The surface that this antibody Fv covered on small ribosomal subunit protein bS16, from Spirochaetales, had two parts: a loop rich in lysine and arginine, and neighboring strands that mixed aromatic, aliphatic and charged side chains.

Target sequence: MSARIRLKKFGTKKRPYYRIVIMDSRAPRDGKTIDEVGIYHPIAAEGSQVSFDAEKVKSWLSKGAQPTDTVRKILNNSNFTF

Starting Fv: VH: QVQLQQSGPRLVRPSQTLSLTCAISGDSISNEDAIWSWIRQSPSRGLEWLGRTNVSPDGFDDYAVSVKSRITVNPDTSRNQFTLQLNSVTPEDTALYYCARSPDTPRNPATYFDYWGQGTLVTVSS VL: QSALTQPASVSGSPGQSITISCTGTSSDIGSGNYVSWYQQHPDKAPKVLLYEVSKRPSGVSSRFSGSKSGNTASLTISGLQAEDQADYHCSSLDYVGRPVFGGGTKLTVL

The predicted pose of the binder on its target:
Amino acid sequence: MSARIRLKKFGTKKRPYYRIVIMDSRAPRDGKTIDEVGIYHPIAAEGSQVSFDAEKVKSWLSKGAQPTDTVRKILNNSNFTF
Amino acid sequence: QVQLQQSGPRLVRPSQTLSLTCAISGDSISNEDAIWSWIRQSPSRGLEWLGRTNVSPDGFDDYAVSVKSRITVNPDTSRNQFTLQLNSVTPEDTALYYCARSPDTPRNPATYFDYWGQGTLVTVSS
Amino acid sequence: QSALTQPASVSGSPGQSITISCTGTSSDIGSGNYVSWYQQHPDKAPKVLLYEVSKRPSGVSSRFSGSKSGNTASLTISGLQAEDQADYHCSSLDYVGRPVFGGGTKLTVL
């Protein structure tokens, strides 16, 4: 199984919220998630935009899950060490 | 001003579907600035959020991991209400069930419950 | 097991101040998520008492105040009155933005 770490929308256009999720790389963007590892709220106050379980993220990366470019940027900006 | 009125059966047999209704007055189920939730309360688990819905054009449903395989929250815009459907119930689903509203703002989305229904005690037993 | 930890009970005499704690983790309260508090009298639905840590809805007495430090939020009731006898629940969001609750605190006014 090939897995990606990507954003899945669960907010509205006015209030964009995303979960940081693990999905099969062949699944449609609204398909079933394998796991949920965090949240990204792009319009929240500074310092409150991102939250994630670093141990879960590390575990999935070690299993070969590939973050999208957007998730990679979010993790880098949050001082996550790959 | 906003009032949430609950209805539904109080006794459900194991393996059946628990179904509850929350009727809204003083607001609209289609209010894009509101999120509509079901919450239950039991002595062993206290208050437990179950799921929520927002019916705006790009709205969403969201469910607690513990029940996500068995739960549906269904809005009904024509009757200004929403329902809880919990399948395959067991005695552990015995609880006092509440519906509730959360205001949903751009900076502080759905962070508290400002209006609650009156509660419905549902017993699951043979 | 509730996601947030509250004392099971607290007590105080009329006129005193009491504080109820709500302790989470670095992934919920400690990650900057807001906290809300609910008062629940016997056989009644919970009623929001505080939101966004310390904000009071219209009609809630200024005797109720809230604060947060690290992983712990606190509800303080000053000038304790008999009608304050109730259950008190805290709530926050978990690390993926789903609501979570504390186990509840029974306040007894002596």

All structures were computed, and every statement about binding rests on a prediction rather than a measurement. Binder residues carry H: for the heavy chain or L: for the light, and target residues have no prefix. Numbering runs sequentially along each chain, not by an antibody scheme.

## Round 1: L:G97F

In the starting design, L:Gly97 of CDR-L3 only grazed Arg19 and Ile39. With phenylalanine there, the modelled interaction got much stronger, and this variant became the working design. The ring packed against Tyr17, Ile39 and His41, probably covering a patch that glycine had left bare. Elsewhere, H:Arg52 gained a hydrogen bond to Tyr17, and H:Ile35 and H:Asp104 reached Thr12.

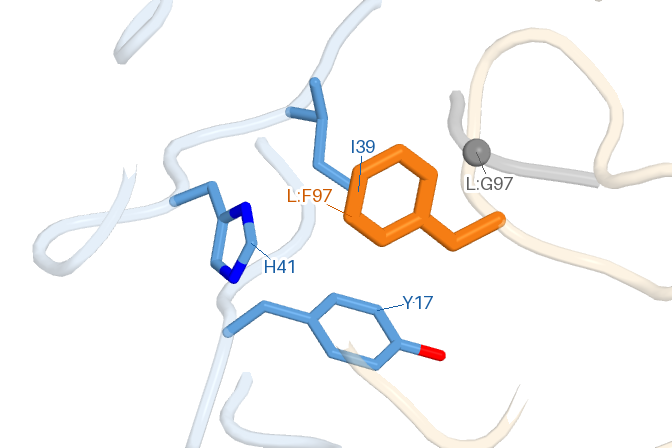
L:G97F is shown with the old side chain in gray, the new one in orange, and target residues Tyr17, Ile39 and His41 in blue. Here and below, any dashes link polar atoms that lie close in one sampled model; a bond that most other predictions lack is treated as absent in the text.

## Round 2: H:F60L + H:N108L + H:P109L

H:Phe60 in CDR-H2 lay against Phe10 and Gly11, while in CDR-H3, H:Asn108 brushed His41 and H:Pro109 rested on Tyr17. Three leucines were predicted to diminish binding sharply and were discarded. No reliable pose emerged, so contacts could not explain the loss.

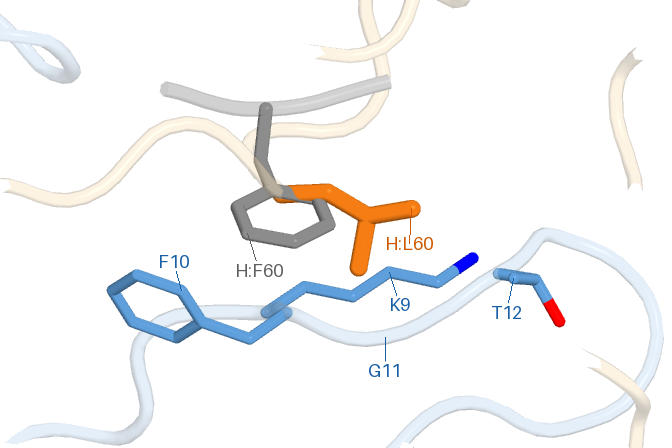
H:F60L is overlaid on the earlier pose, beside Lys9, Phe10, Gly11 and Thr12.

## Round 3: H:D61L + H:P109S

H:Asp61 in CDR-H2 hardly reached Phe10, and H:Pro109 sat against Tyr17. The calculation strongly disfavored this pair, leaving the working design unchanged. Leucine stayed marginal, and serine touched Arg15 instead of Tyr17. Losing proline's rigidity may have mattered, though the two effects could not be separated.

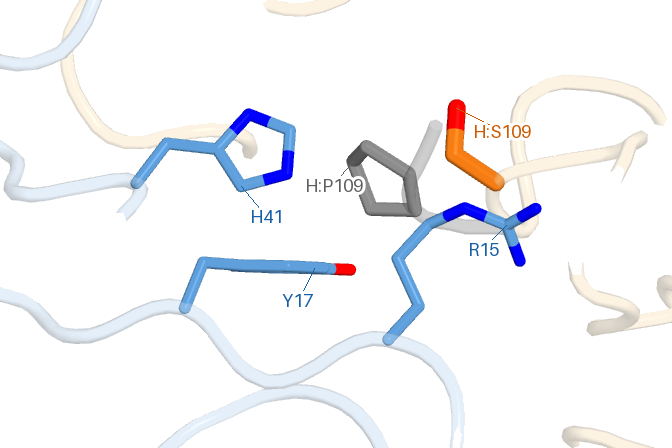
H:P109S appears with Arg15, Tyr17 and His41.

## Round 4: H:F60N + L:Y95L

H:Phe60 contacted Phe10 and Gly11. L:Tyr95 in CDR-L3 leaned on Val37 and hydrogen-bonded to Lys56 and the Glu36 backbone. Together the changes were predicted to be advantageous, and both were kept.

Asparagine lay against Lys8 and Phe10 and formed hydrogen bonds with the Lys9 backbone, while leucine packed against Val37 and Asp53. A small polar residue may have suited the strand's exposed backbone, but neither change was tested alone.

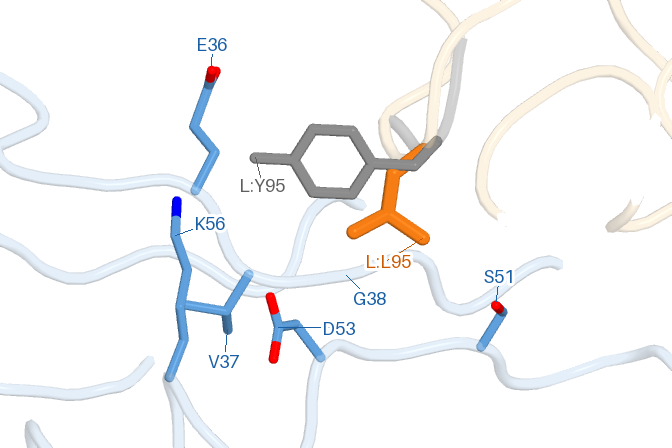
L:Y95L is drawn among residues including Glu36, Val37, Asp53 and Lys56.

## Round 5: H:A34V

H:Ala34 in CDR-H1 had no persistent target contact. Valine was predicted to be tolerated, with no clear gain, and was not adopted. It made no lasting contact either, which probably explained the indifference.

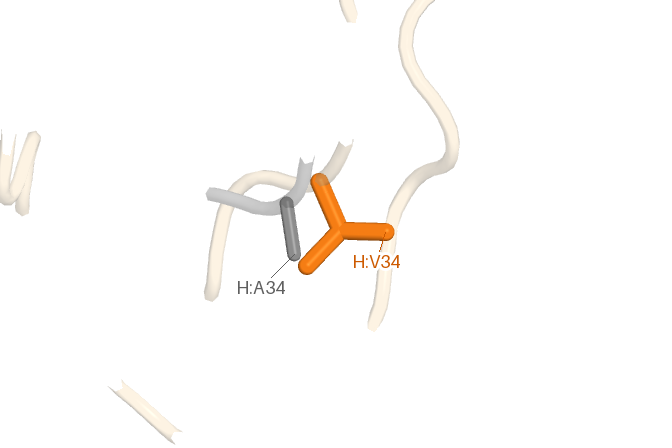
H:A34V is shown with no target residue near enough to draw.

## Round 6: H:D104E + L:L95F

H:Asp104 in CDR-H3 hydrogen-bonded to Thr12 and formed a salt bridge with Arg15, while L:Leu95 touched Val37 and Asp53. Enlarging both made the modelled interaction weaker, so neither change was kept. Glutamate only skimmed the basic loop, phenylalanine lay on Glu36 and Val37, and H:Asp33 lost its bridge to Lys14. The longer acid may have fitted poorly despite its unchanged charge.

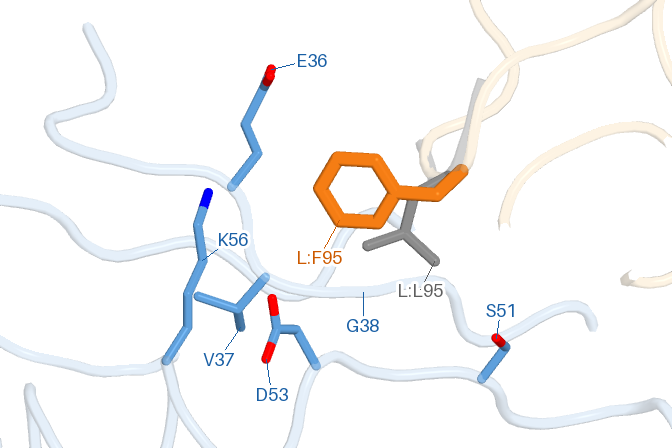
L:L95F appears near Glu36, Val37, Ser51 and Asp53.

## Round 7: H:N60Y + L:F97D

H:Asn60 bonded to the Lys9 backbone, and L:Phe97 covered Tyr17, Ile39 and His41. This combination was predicted to be very damaging and was dropped. Tyrosine nevertheless hydrogen-bonded to Lys9 and Gly11, and aspartate to His41, although H:Asp33 lost its bridge to Arg15. Pressing a charge against Tyr17 and Ile39 plausibly cost more than the new bonds repaid.

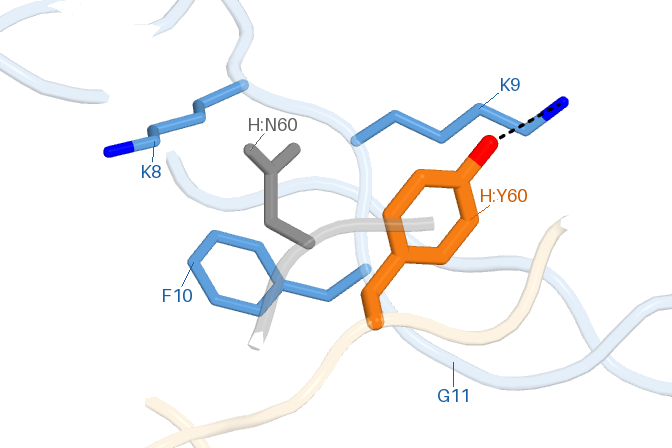
H:N60Y is shown alongside Lys8, Lys9, Phe10 and Gly11.

## Round 8: L:F97H

Histidine replaced the L:Phe97 ring that spanned Tyr17, Ile39 and His41. The change was predicted to diminish binding, so phenylalanine stayed. Histidine retained only the Ile39 contact, suggesting that a smaller, more polar ring could not cover the patch.

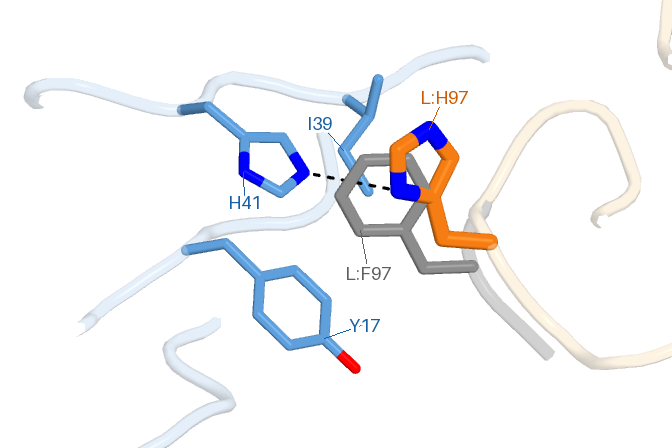
L:F97H faces Tyr17, Ile39 and His41.

## Round 9: H:P109W

In the working design of this stage, H:Pro109 just brushed His41. Tryptophan was heavily disfavored by the calculation and was set aside. It reached Gly11 and Tyr17, but the backbone-to-backbone bond between H:Asn60 and Lys9 disappeared. Its bulk, or the loss of proline's constraint on the loop, may have shifted the heavy chain's fit.

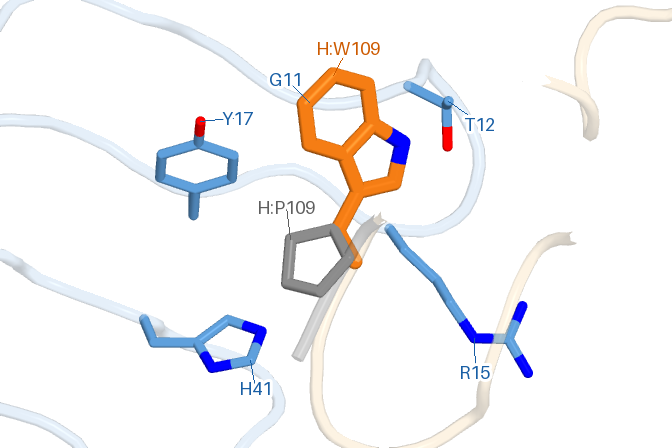
H:P109W is drawn with Gly11, Thr12, Arg15, Tyr17 and His41.

## Round 10: H:P57S + L:S31A + L:G32Y

H:Pro57 in CDR-H2, like L:Ser31 and L:Gly32 in CDR-L1, had no stable target contact. The three changes were predicted to boost binding and entered the working design.

H:Ser57 hydrogen-bonded to the Gly11 backbone and L:Tyr32 met Ser51, while L:Ala31 remained free. H:Asn54 also settled on Thr12 and H:Ser56 paired backbones with Lys13, although salt bridges from H:Asp33 to Lys14 and H:Asp58 to Lys9 were lost. The gain could have come from a closer fit to the basic loop, the added tyrosine, or both.

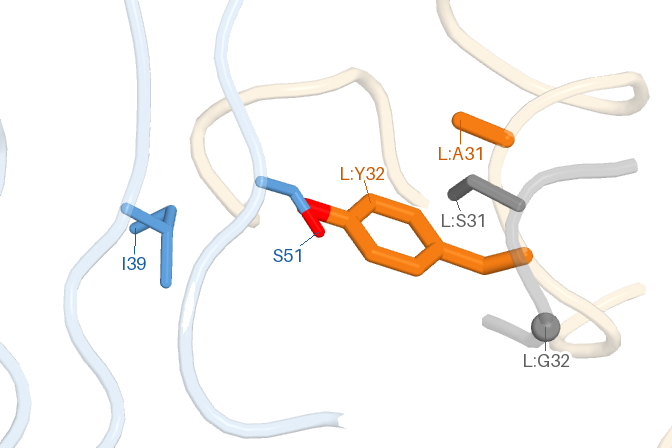
L:G32Y + L:S31A appear with Ile39 and Ser51.

## Round 11: L:F97I + L:R98G

L:Phe97 occupied its patch around Ile39, while neighboring L:Arg98 formed a salt bridge with Glu36 and lay against Arg19 despite their like charges. The modelled interaction became far weaker, and the pair was rejected. Without a dependable pose, removal of these contacts was only a plausible explanation.

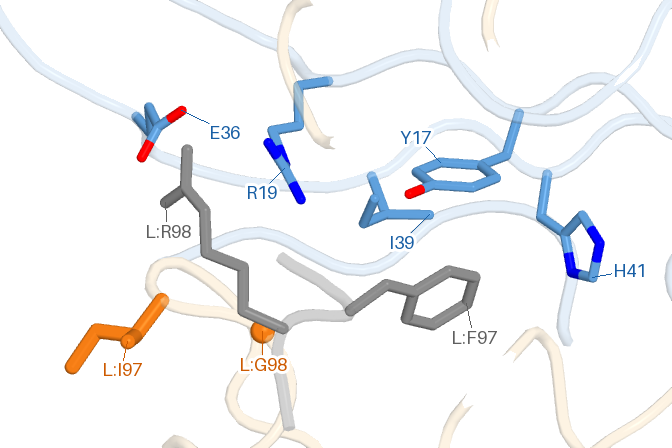
L:F97I + L:R98G are superimposed on the earlier pose, with Tyr17, Arg19, Glu36, Ile39 and His41.

## Round 12: H:N60F + L:F97G

These changes restored two starting residues. H:Asn60 by then only grazed Lys9 and Phe10, whereas L:Phe97 still covered Tyr17, Ile39 and His41. The calculation strongly disfavored the reversal, and it was not retained.

H:Phe60 packed along Phe10, Gly11 and Thr12, but glycine left its patch nearly empty, and H:Arg52, H:Ser56 and L:Tyr32 lost contacts. In light of round 1, the missing light-chain ring was the likelier cause.

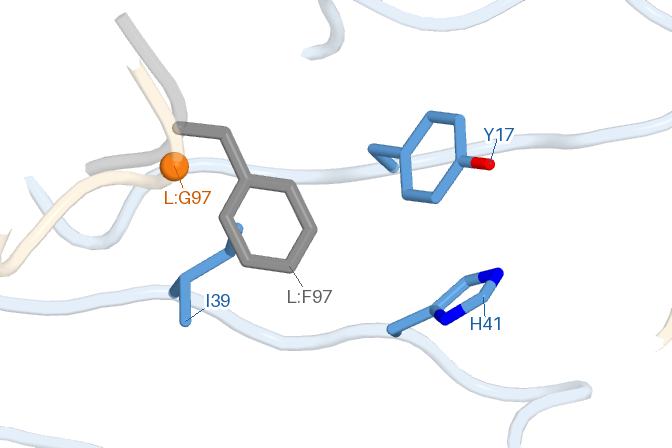
L:F97G is shown opposite Tyr17, Ile39 and His41.

## Round 13: H:S56N + H:R107D + L:F97D

H:Ser56 shared a backbone hydrogen bond with Lys13, H:Arg107 in CDR-H3 touched Ala45, and L:Phe97 rested on its usual patch. Replacing all three was predicted to be severely damaging, so the working design stood. The pose was too uncertain to interpret, although aspartate at L:97 was again a suspect, as in round 7.

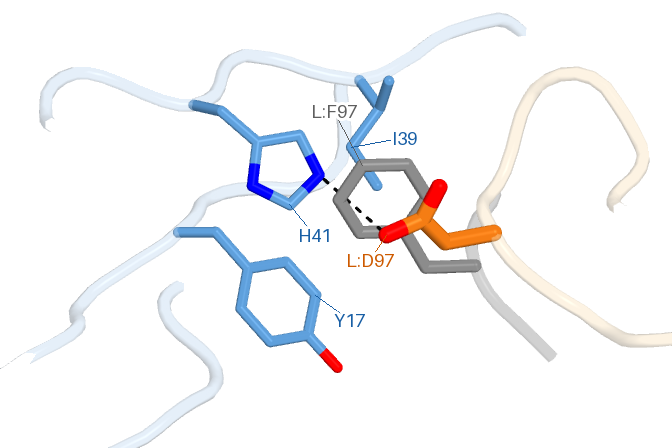
L:F97D is drawn beside Tyr17, Ile39 and His41.

## Round 14: H:T105G + H:P106Y + L:Y32L

In CDR-H3, H:Thr105 brushed Arg15 and H:Pro106 packed against it, while L:Tyr32 contacted Ser51. The modelled interaction got weaker, and the changes were abandoned. Glycine's backbone bonded to Arg15 and H:Asn60 regained its bonds to Lys9, but H:Tyr106 scarcely met Arg15 and L:Leu32 had no steady partner. The lost packing, along with a broken bond between H:Ser56 and Lys13, may have outweighed the gains.

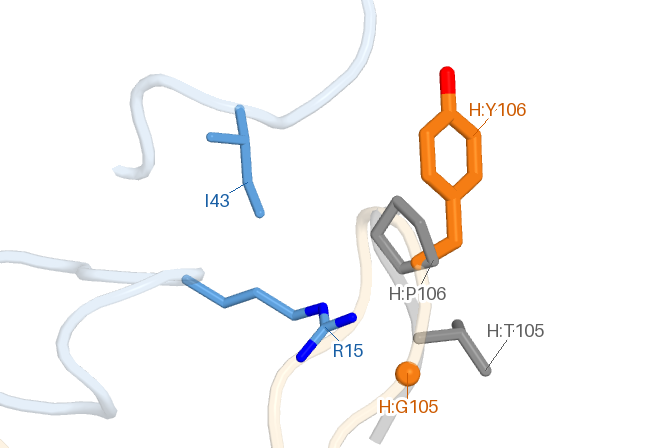
H:P106Y + H:T105G appear with Arg15 and Ile43.

## Round 15: H:R52N + H:D58R

Within CDR-H2, H:Arg52 hydrogen-bonded to Tyr17 but sat near the positive Arg19, and H:Asp58 lightly touched Lys13. Predicted binding stayed about level, and the pair was not carried forward. Neither new residue held a target contact. Relief of charge repulsion may have offset the lost hydrogen bond, or both positions may have contributed little.

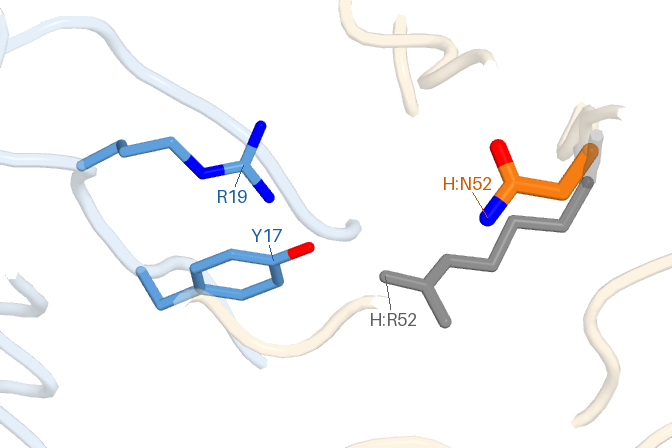
H:R52N is shown with Tyr17 and Arg19.

## Round 16: L:R98Y

L:Arg98 lay along Arg19 and paired with Glu36. Tyrosine alone was predicted to diminish binding greatly, so arginine remained. No trustworthy pose showed why, but a neutral ring cannot form a salt bridge. As glycine in round 11 also lacked the charge, the Glu36 pairing probably mattered.

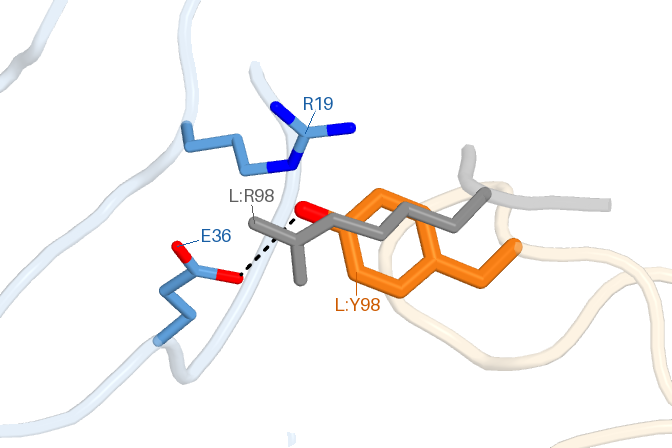
L:R98Y is drawn with Arg19 and Glu36.

## Round 17: H:N60Y + L:V96L

H:Asn60 skimmed Lys9 and Phe10. L:Val96 in CDR-L3 bonded through its backbone to Arg19 and packed against Arg19, Glu36 and Gly38. A much weaker modelled interaction ruled this pair out.

Leucine preserved valine's contacts and tyrosine lay on Lys9 and Phe10, while L:Arg98 lost its packing with Arg19 and H:Asp33 switched from Arg15 to Lys14. Crowding was possible, but the contacts did not clearly explain so large a loss.

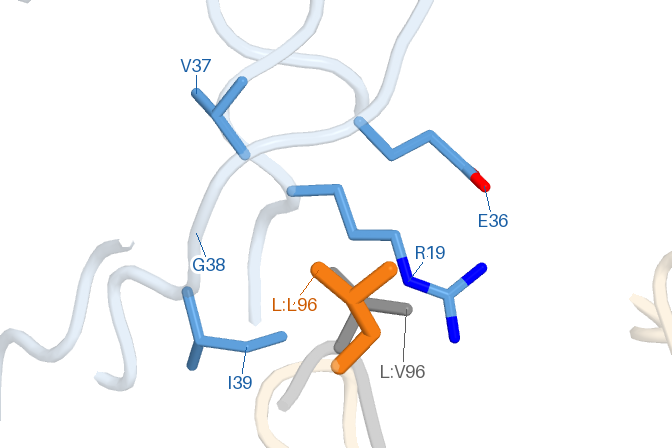
L:V96L sits among Arg19, Glu36, Val37, Gly38 and Ile39.

## Round 18: H:T105V

H:Thr105 made only glancing contact with Arg15. The calculation neither favored nor disfavored valine, and threonine was retained. The similarly shaped valine was equally peripheral, suggesting that the hydroxyl added little.

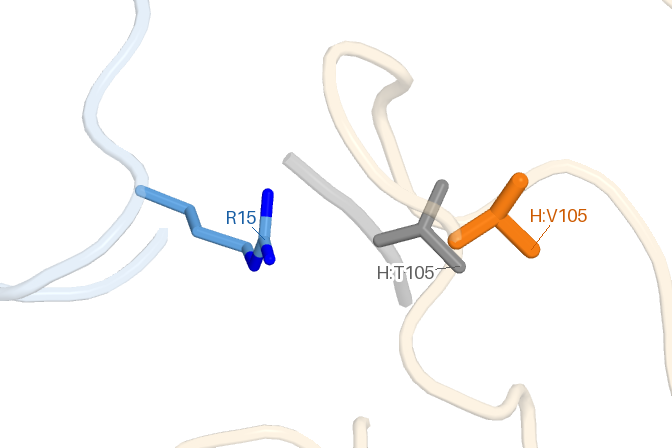
H:T105V appears next to Arg15.

## The resulting design

The best design overall was the one from round 10, carrying H:P57S + H:F60N + L:S31A + L:G32Y + L:Y95L + L:G97F. Its predicted binding was far stronger than that of the start, and its interface was modelled with confidence.

Final Fv: VH: QVQLQQSGPRLVRPSQTLSLTCAISGDSISNEDAIWSWIRQSPSRGLEWLGRTNVSSDGNDDYAVSVKSRITVNPDTSRNQFTLQLNSVTPEDTALYYCARSPDTPRNPATYFDYWGQGTLVTVSS VL: QSALTQPASVSGSPGQSITISCTGTSSDIGAYNYVSWYQQHPDKAPKVLLYEVSKRPSGVSSRFSGSKSGNTASLTISGLQAEDQADYHCSSLDLVFRPVFGGGTKLTVL

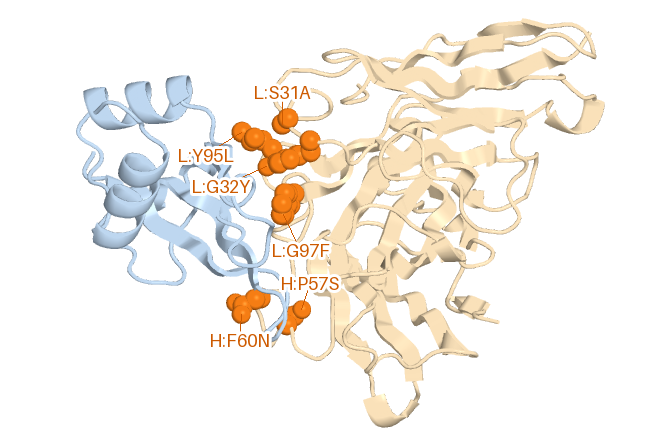
The whole final complex shows the target in pale blue and the binder in pale orange, with side chains that differ from the start as orange spheres.

## What the predictions favored

The clearest preferences lay in CDR-L3. The calculation favored a nonpolar aromatic ring at L:97 over Tyr17, Ile39 and His41, and arginine at L:98 beside Glu36, both supported by single changes. Compact aliphatic residues completed the loop, with L:Val96 against Arg19, Glu36 and Gly38, and L:Leu95 ending against Ser51, Phe52 and Asp53.

Along the basic loop and its adjoining strand, the predictions favored small polar residues in CDR-H2: H:Ser56 and H:Ser57, which bonded to the target backbone, and H:Asn60. H:Asp33 and H:Pro106 met Arg15, and L:Tyr32 extended the footprint at Ser51. This advice is less certain, because it came from combined changes or from contacts alone.

The predictions argued against glycine or polar residues at L:97 and against removing the charge at L:98. Every variant that replaced H:Pro109 or put a ring back at H:60 was also strongly disfavored, though the latter change was never isolated. Extra bulk or hydrogen bonds elsewhere did not rescue predicted binding once the phenylalanine at L:97 was gone.